An aspartate sits on an exposed strand of the target, a YicC-like N-terminal domain-containing protein, with hydrophobic residues on either side. The binder facing it is a nanobody, numbered sequentially along its chain rather than by an antibody scheme. All structures and effects described here are computed predictions, and real binding may differ.

Target: MAQSTRDQSGTLEVEGETYVWELRRQPRPVAGGGWEGVAVSLRHQDFKREAIVQFPPPLRPNGRPDVEKQKVDLDAVRNAVTAAIEAGWDPASRGKAVVFDVDAEGR

Starting nanobody: QVQLVESGGGLVQAGGSLRLSCAASGSDLRNRARGWYRQAPGKQRELVAAIYGGGSTYYADSVKGRFTLSRDNAKNTVYLQMNSLKPEDTAVYYCNVGGGTGYWGQGTQVTVSS

Predicted complex (target, then binder):
């Protein structure tokens, strides 16, 4: 089921494991006329190592960024957990948060 | 700190091809979006193509079927193969890492003559 939320944080299940997500950035303009999309942090419930997942800005039909805030697509966040692990994020490791850039579907 | 070096621009006749390269140094960028933007005189910079950390790709409608983005992770390099070039493709092309707040190359001129 597709699910979007205005919550700022929550938990989600991926393959029997529980992850904590937190909203880190709403869509915002950047210098030079561009936009950034939503960013969320991810960690396994039992560990501290974060992945910061950055989504592209949403686009209107005319190709310009849709500046509407606040919705987190939970299906895309679940996909992003899988993508980050496949890209080498180890939730149980130590270190700085690892940054991942994904598409709108979290891949 | 990331440094981006673009190459492969130039003058080409309509219908021709060019391959742009963007070599990056300073860190491992496998998880970051890599892409190309372009800016023609008097126009806003537009996203042309991007490859995301999970391997998915984006292409602007104006270039779909003609341009192909690829990456070589061992060389930390992305390529934009531009086929069937049109005068409308004339622009400065910029490689980018990480989108709007990320890192930018210096730009390389592509000029397509009719």
């Amino acid at each position: 089921m597709a699910q979007s939320t205005r919550d700022q944080s929550g938990t989600l299940e991926v393959e029997g494991e529980t992850y904590v997500w937190e909203l880190r950035r709403q869509p915002r303009p950047v210098a030079g006329g561009g936009w950034e999309g939503v960013a969320v942090s991810l960690r396994h419930q039992d560990f501290k190592r974060e992945a910061i997942v950055q989504f592209p800005p949403p686009l209107r039909p005319n190709g310009r960024p849709d500046v509407e805030k606040q919705k987190v697509d939970l299906d895309a966040v679940r996909n992003a957990v899988t993508a980050a692990i496949e890209a080498g994020w180890d939730p149980a490791s130590r270190g700085k948060a690892v940054v991942f850039d994904v598409d709108a579907e979290g891949r | 700190q990331v440094q981006l070096v673009e190459s492969g621009g130039g003058l080409v006749q309509a219908g021709g091809s060019l391959r742009l390269s963007c070599a990056a140094s300073g860190s491992d960028l496998r998880n970051r979006a890599r892409g190309w933007y372009r800016q023609a005189p008097g126009k806003q910079r537009e996203l042309v193509a991007a490859i995301y950390g999970g391997g998915s790709t984006y292409y602007a409608d104006s270039v779909k079927g003609r341009f192909t983005l690829s990456r070589d992770n061992a060389k930390n390099t992305v390529y934009l193969q531009m086929n069937s070039l049109k005068p409308e493709d004339t622009a400065v092309y910029y490689c980018n890492v990480g989108g709007g707040t990320g890192y930018w190359g210096q730009g390389t001129q592509v000029t397509v003559s009719s």

Q: What does R32E, in the binder's CDR1, do?

A: It is predicted to be very harmful. The binder's Arg32 lies against target Val99 and forms a salt bridge with target Asp101, the strand's aspartate. With glutamate, no reliable complex emerges, probably because attraction has become repulsion. The starting design remains the current lead.

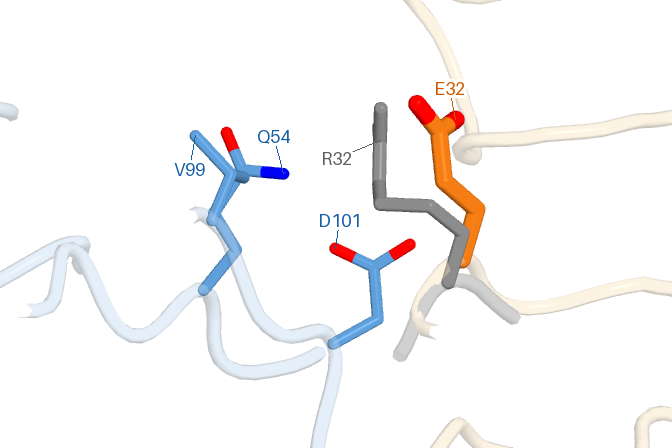
R32E beside target Gln54, Val99 and Asp101, with the old side chain gray, the new one orange and target residues blue. Each close-up shows one of several predicted models, with close polar atoms joined by dashes; a bond that most other predictions lack is treated as absent in the text.

Q: How does N31D, one position earlier, fare?

A: It is predicted to be harmless, with no gain, so the current lead stays. Like asparagine, the similarly sized aspartate touches target Phe100 and keeps a backbone-to-backbone hydrogen bond with Asp101. That bond needs no particular side chain.

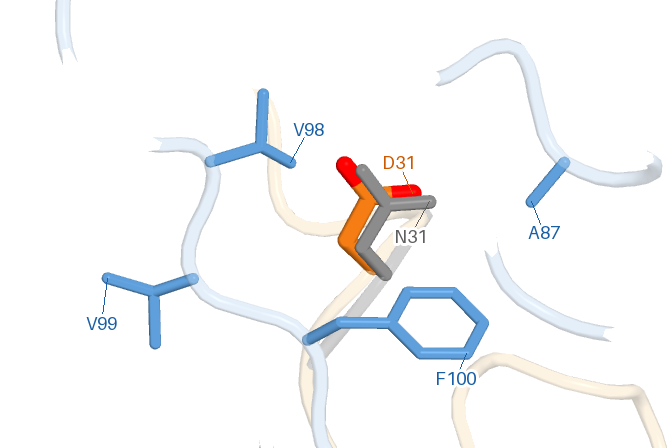
N31D with target Ala87, Val98, Val99 and Phe100.

Q: What follows from A33Y, also in CDR1?

A: The modelled interaction gets weaker, and the change is dropped. Alanine and tyrosine both touch target Asp101 and hydrogen-bond to it through their backbone, so the contacts do not explain the loss.

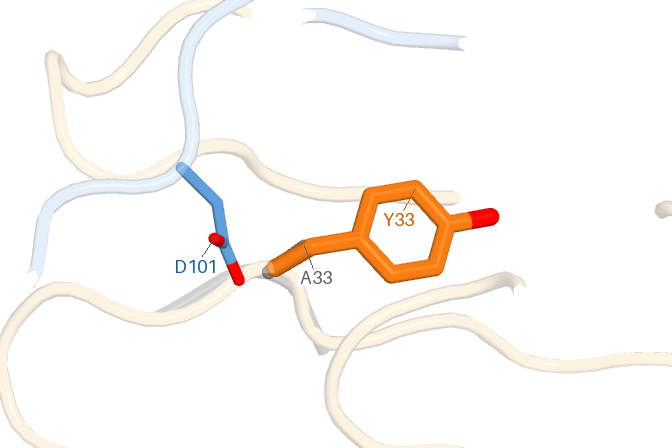
A33Y next to target Asp101.

Q: What if N31D and A33P are combined with G55Y in CDR2?

A: The modelled interface deteriorates sharply, and the candidate has no dependable placement. Proline lacks the backbone NH with which the binder's Ala33 presumably bonds to target Asp101, while tyrosine adds bulk where Gly55 only grazed target Arg107. Either could be responsible, whereas N31D was neutral alone. None is kept.

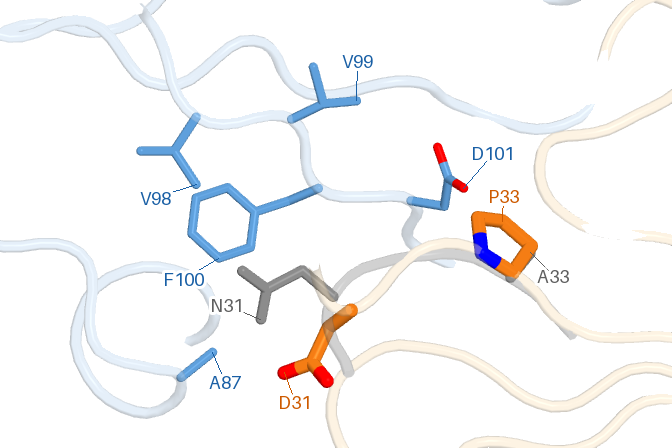
N31D and A33P laid onto the earlier pose, with target Ala87 and Val98 through Asp101.

Q: What is the effect of Y52N in CDR2?

A: This candidate is predicted to bind far more weakly and is set aside. The binder's Tyr52 covers target Asp101, Val102 and Asp103, and with asparagine the binding position becomes uncertain. A small amide probably cannot replace the ring's broad surface.

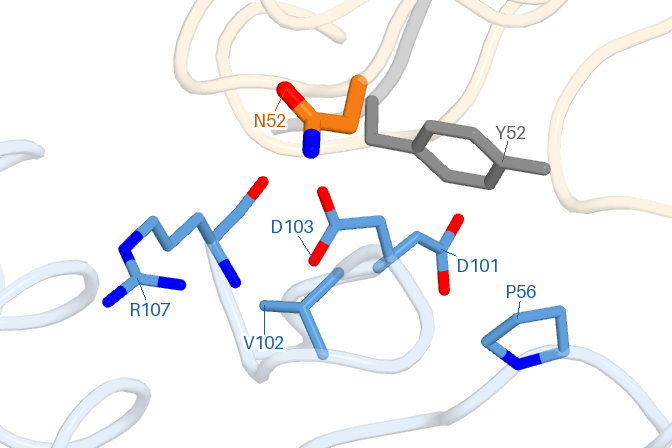
Y52N laid onto the earlier pose, near target Pro56, Asp101, Val102, Asp103 and Arg107.

Q: What does N31G do?

A: It is predicted to be helpful, and this candidate becomes the current lead. Glycine gives up the contact with target Phe100 but keeps the backbone bond to Asp101. The side chain appears dispensable, and removing it may let the loop settle more comfortably against the strand.

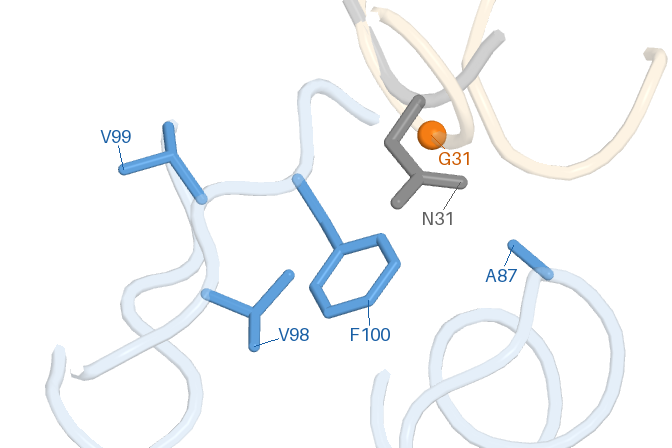
N31G near target Ala87, Val98, Val99 and Phe100.

Q: How does R32Y fare alongside G98I and G100L in CDR3?

A: The modelled interaction gets much weaker, with no trustworthy arrangement of the pair. Tyrosine cannot form the salt bridge to target Asp101. The binder's Gly98 only brushed target Gln54 and Asp101, and its Gly100 target Val30, but larger residues could distort their loop. The causes cannot be separated, and the current lead stands.

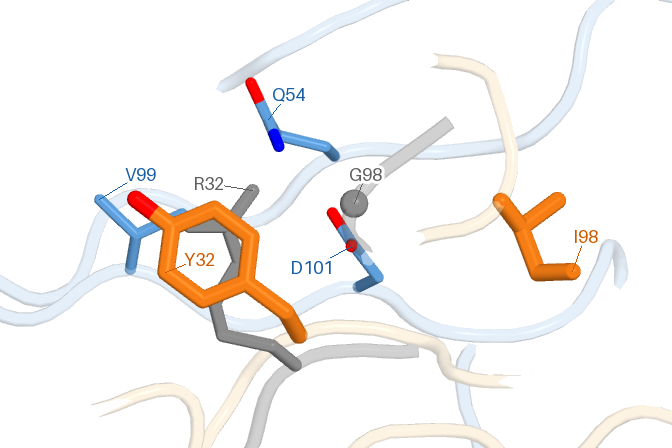
R32Y and G98I with target Gln54, Val99 and Asp101.

Q: What about R32N alone?

A: The modelled interface deteriorates badly, so arginine stays. Asparagine hydrogen-bonds to target Asp101, and the binder's Thr101 gains contact with target Val30, but the salt bridge and the contact with target Val99 disappear. Together with R32E, this suggests that the position needs positive charge, reach or both.

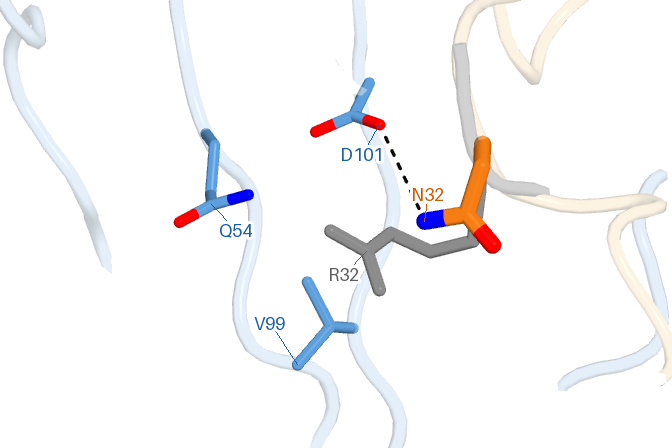
R32N beside target Gln54, Val99 and Asp101.

Q: What happens with Y52D?

A: It is predicted to be very harmful and is discarded. The nanobody adopts a different orientation, in which its Asp52 forms a salt bridge with target Arg49 and touches Val98. As with asparagine, losing the ring probably undermines the original fit, and a negative charge would sit poorly near target Asp101 and Asp103.

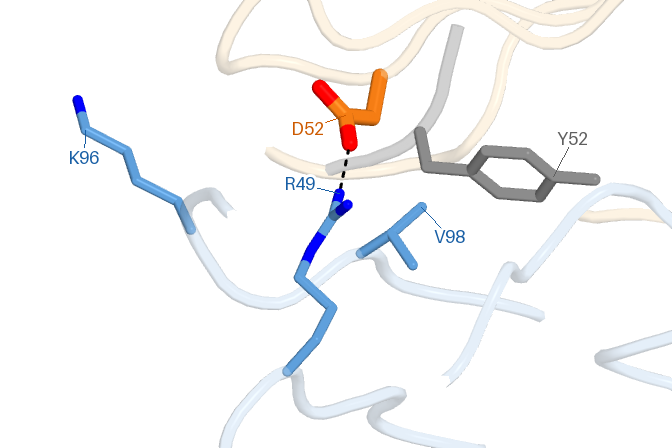
Y52D with target Arg49, Lys96 and Val98, the old binder laid onto the new pose.

Q: What does R30F in CDR1 do?

A: The modelled interaction gets stronger, and the current lead now carries N31G and R30F. Arginine only skimmed target Ala87, Val99 and Phe100, whereas phenylalanine rests against Ala87, Gly88 and Val98. This largely nonpolar patch, where a helix ends beside the strand, probably suits a ring better than a charge.

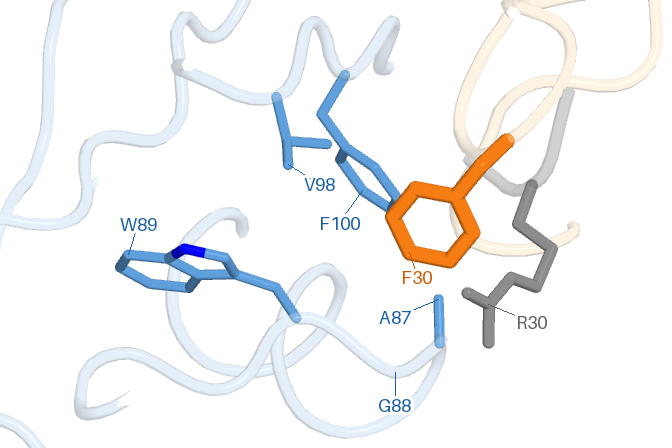
R30F with target Ala87, Gly88, Trp89, Val98 and Phe100.

Q: How does G31Y, next door, fare?

A: The candidate is predicted to bind more weakly, so glycine stays. Tyrosine keeps the backbone bond to target Asp101, touches Ala87, Val98 and Phe100, and hydrogen-bonds to the Ala87 backbone. However, the binder's Phe30 loses target Gly88 and Val98, and its Ser56 loses a backbone-to-backbone bond with target Arg107. The neighboring rings seem to compete for one patch.

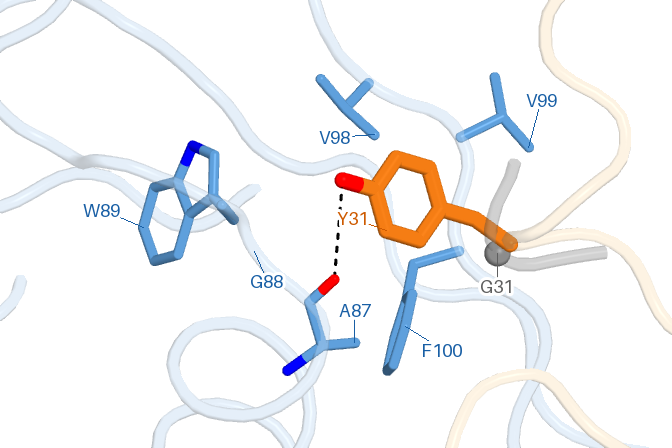
G31Y with target Ala87, Gly88, Trp89, Val98, Val99 and Phe100.

Q: What comes of G31V, S56Q and T101Y, one in each CDR?

A: The combination is predicted to be very harmful, leaving the complex poorly defined. Valine adds branching at the binder's Gly31. Glutamine replaces Ser56, which hydrogen-bonded to target Asp103 and Arg107, and tyrosine replaces Thr101, which touched target Glu36. Any of these larger residues might disturb the fit, and none is carried forward.

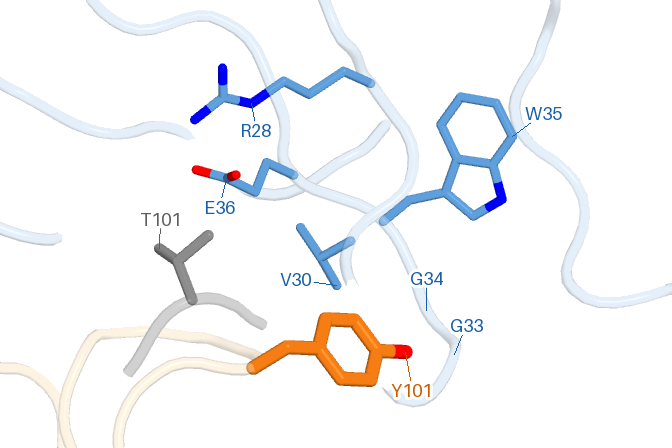
T101Y laid onto the earlier pose, near target Arg28, Val30 and Gly33 through Glu36.

Q: And G31M with G54V and G98R?

A: The modelled interaction gets far weaker, with no convincing binding position, and the current lead holds. The binder's Gly31 bonded to target Asp101, its Gly54 lay lightly against target Ala83, Phe100, Asp101 and Arg107, and its Gly98 grazed target Gln54 and Asp101. Crowding or lost flexibility is plausible, but no single change can be blamed.

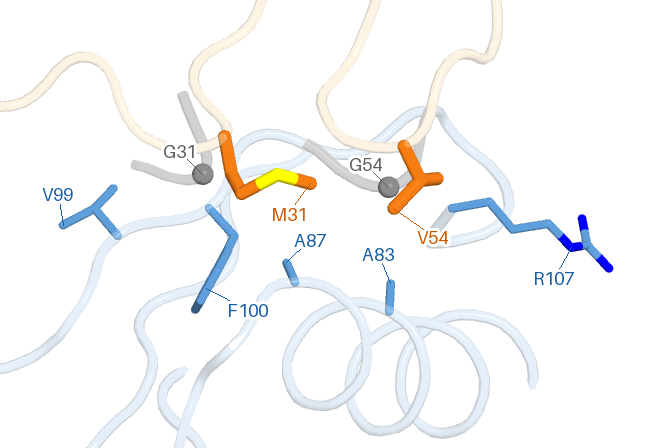
G31M and G54V near target Ala83, Ala87, Val99, Phe100 and Arg107.

Q: What does G98V do by itself?

A: The modelled interface deteriorates greatly, and the change is rejected. Valine only brushes target Asp101, while the binder's Ser56 loses its backbone-to-backbone bond with target Arg107 and its Thr101 leaves target Glu36. Glycine may permit a CDR3 shape that larger residues resist, which would also fit the combinations containing isoleucine or arginine here.

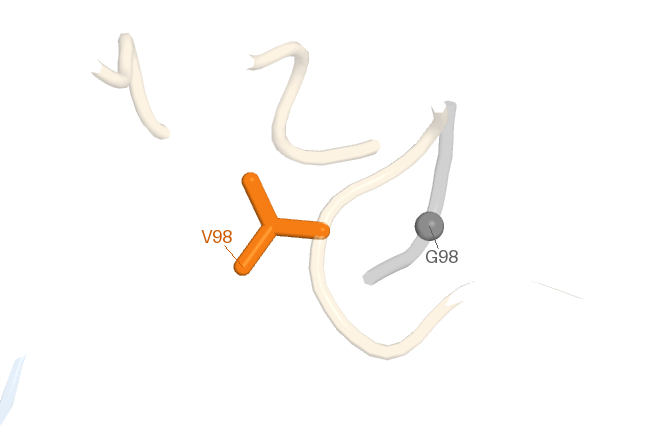
G98V, with the old binder laid onto the new pose.

Q: How do G53A and Y58Q in CDR2 fare with G99F in CDR3?

A: This candidate is predicted to bind more tightly, and all three changes join the current lead. The binder's Ala53 keeps the backbone bond to target Asp101 and adds contact with Phe100. Phe99 spreads across target Gln54, Phe55, Pro56, Pro57 and Asp101, where glycine made no lasting contact. Position 58 stays out of the interface.

The binder's Thr101 trades target Glu36 for Gly34, and its Ser56 loses the backbone-to-backbone bond with target Arg107. The added nonpolar contact probably outweighs this, though no change is tested alone.

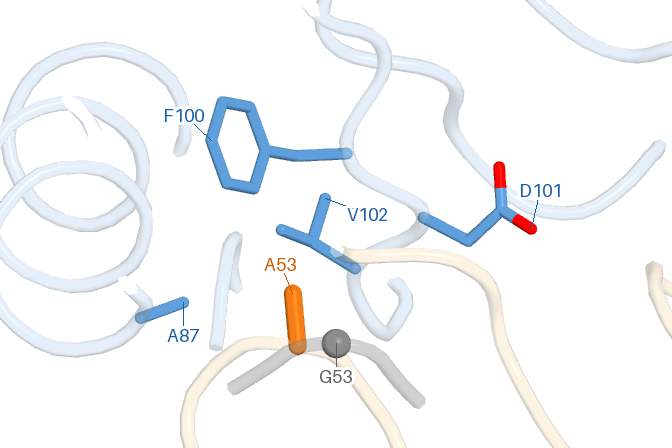
G53A with target Ala87, Phe100, Asp101 and Val102.

Q: What is the result of F30R, G31I and F99N?

A: The modelled interaction gets much weaker, so the current lead is retained. The binder's Arg30 only grazes target Ala87, Asn99 hardly reaches target Pro56 and Asp101, and Thr101 loses target Gly34. Ile31 keeps the backbone bond and touches target Ala87, Val99 and Phe100, but this apparently cannot offset losing both rings. Each change's share is unknown.

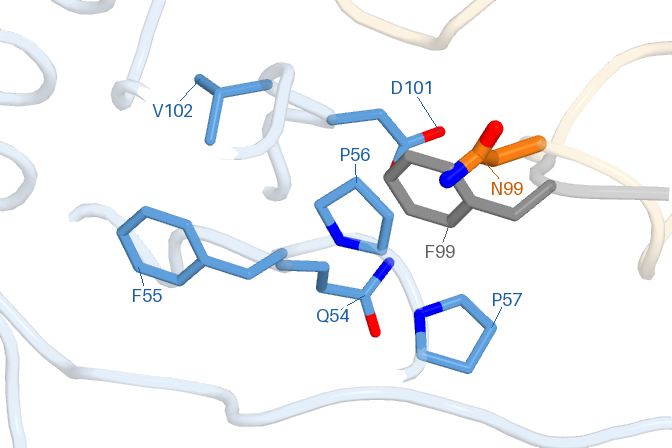
F99N near target Gln54, Phe55, Pro56, Pro57, Asp101 and Val102.

The best design overall carries R30F, N31G, G53A, Y58Q and G99F. It is predicted to bind far more tightly than the starting nanobody, with a confidently modelled interface.

Final nanobody: QVQLVESGGGLVQAGGSLRLSCAASGSDLFGRARGWYRQAPGKQRELVAAIYAGGSTQYADSVKGRFTLSRDNAKNTVYLQMNSLKPEDTAVYYCNVGFGTGYWGQGTQVTVSS

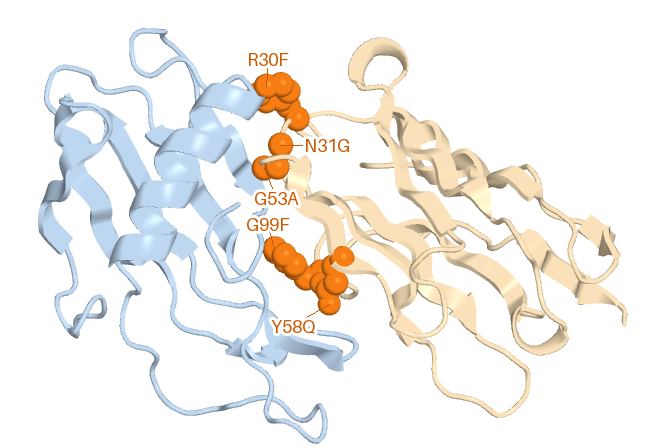
The final complex, with the target pale blue, the binder pale orange and the side chains that differ from the start as orange spheres.

The predictions favor a binder built around target Asp101, with backbone hydrogen bonds from binder positions 31, 33 and 53 and a salt bridge from Arg32. Small residues suit these backbone positions: glycine at 31, alanine at 33, and glycine or alanine at 53.

Around this polar center, they favor aromatic side chains: the binder's Phe30 on the target's Ala87, Gly88, Val98 and Phe100 patch, Tyr52 over target Val102 and Asp103, and probably Phe99 along target Gln54 to Pro57. At the edges, the binder's Gly54 and Ser56 hydrogen-bond to target Arg107, Ser56 also bonds to Asp103, and Thr101 touches target Val30 and Gly34.

The predictions argue against acidic or short polar residues at binder positions 32 and 52, tyrosine at 31 or 33, and replacing Gly98 with a bulkier residue. New contacts appear worthwhile only when they fill free surface without displacing a useful neighbor.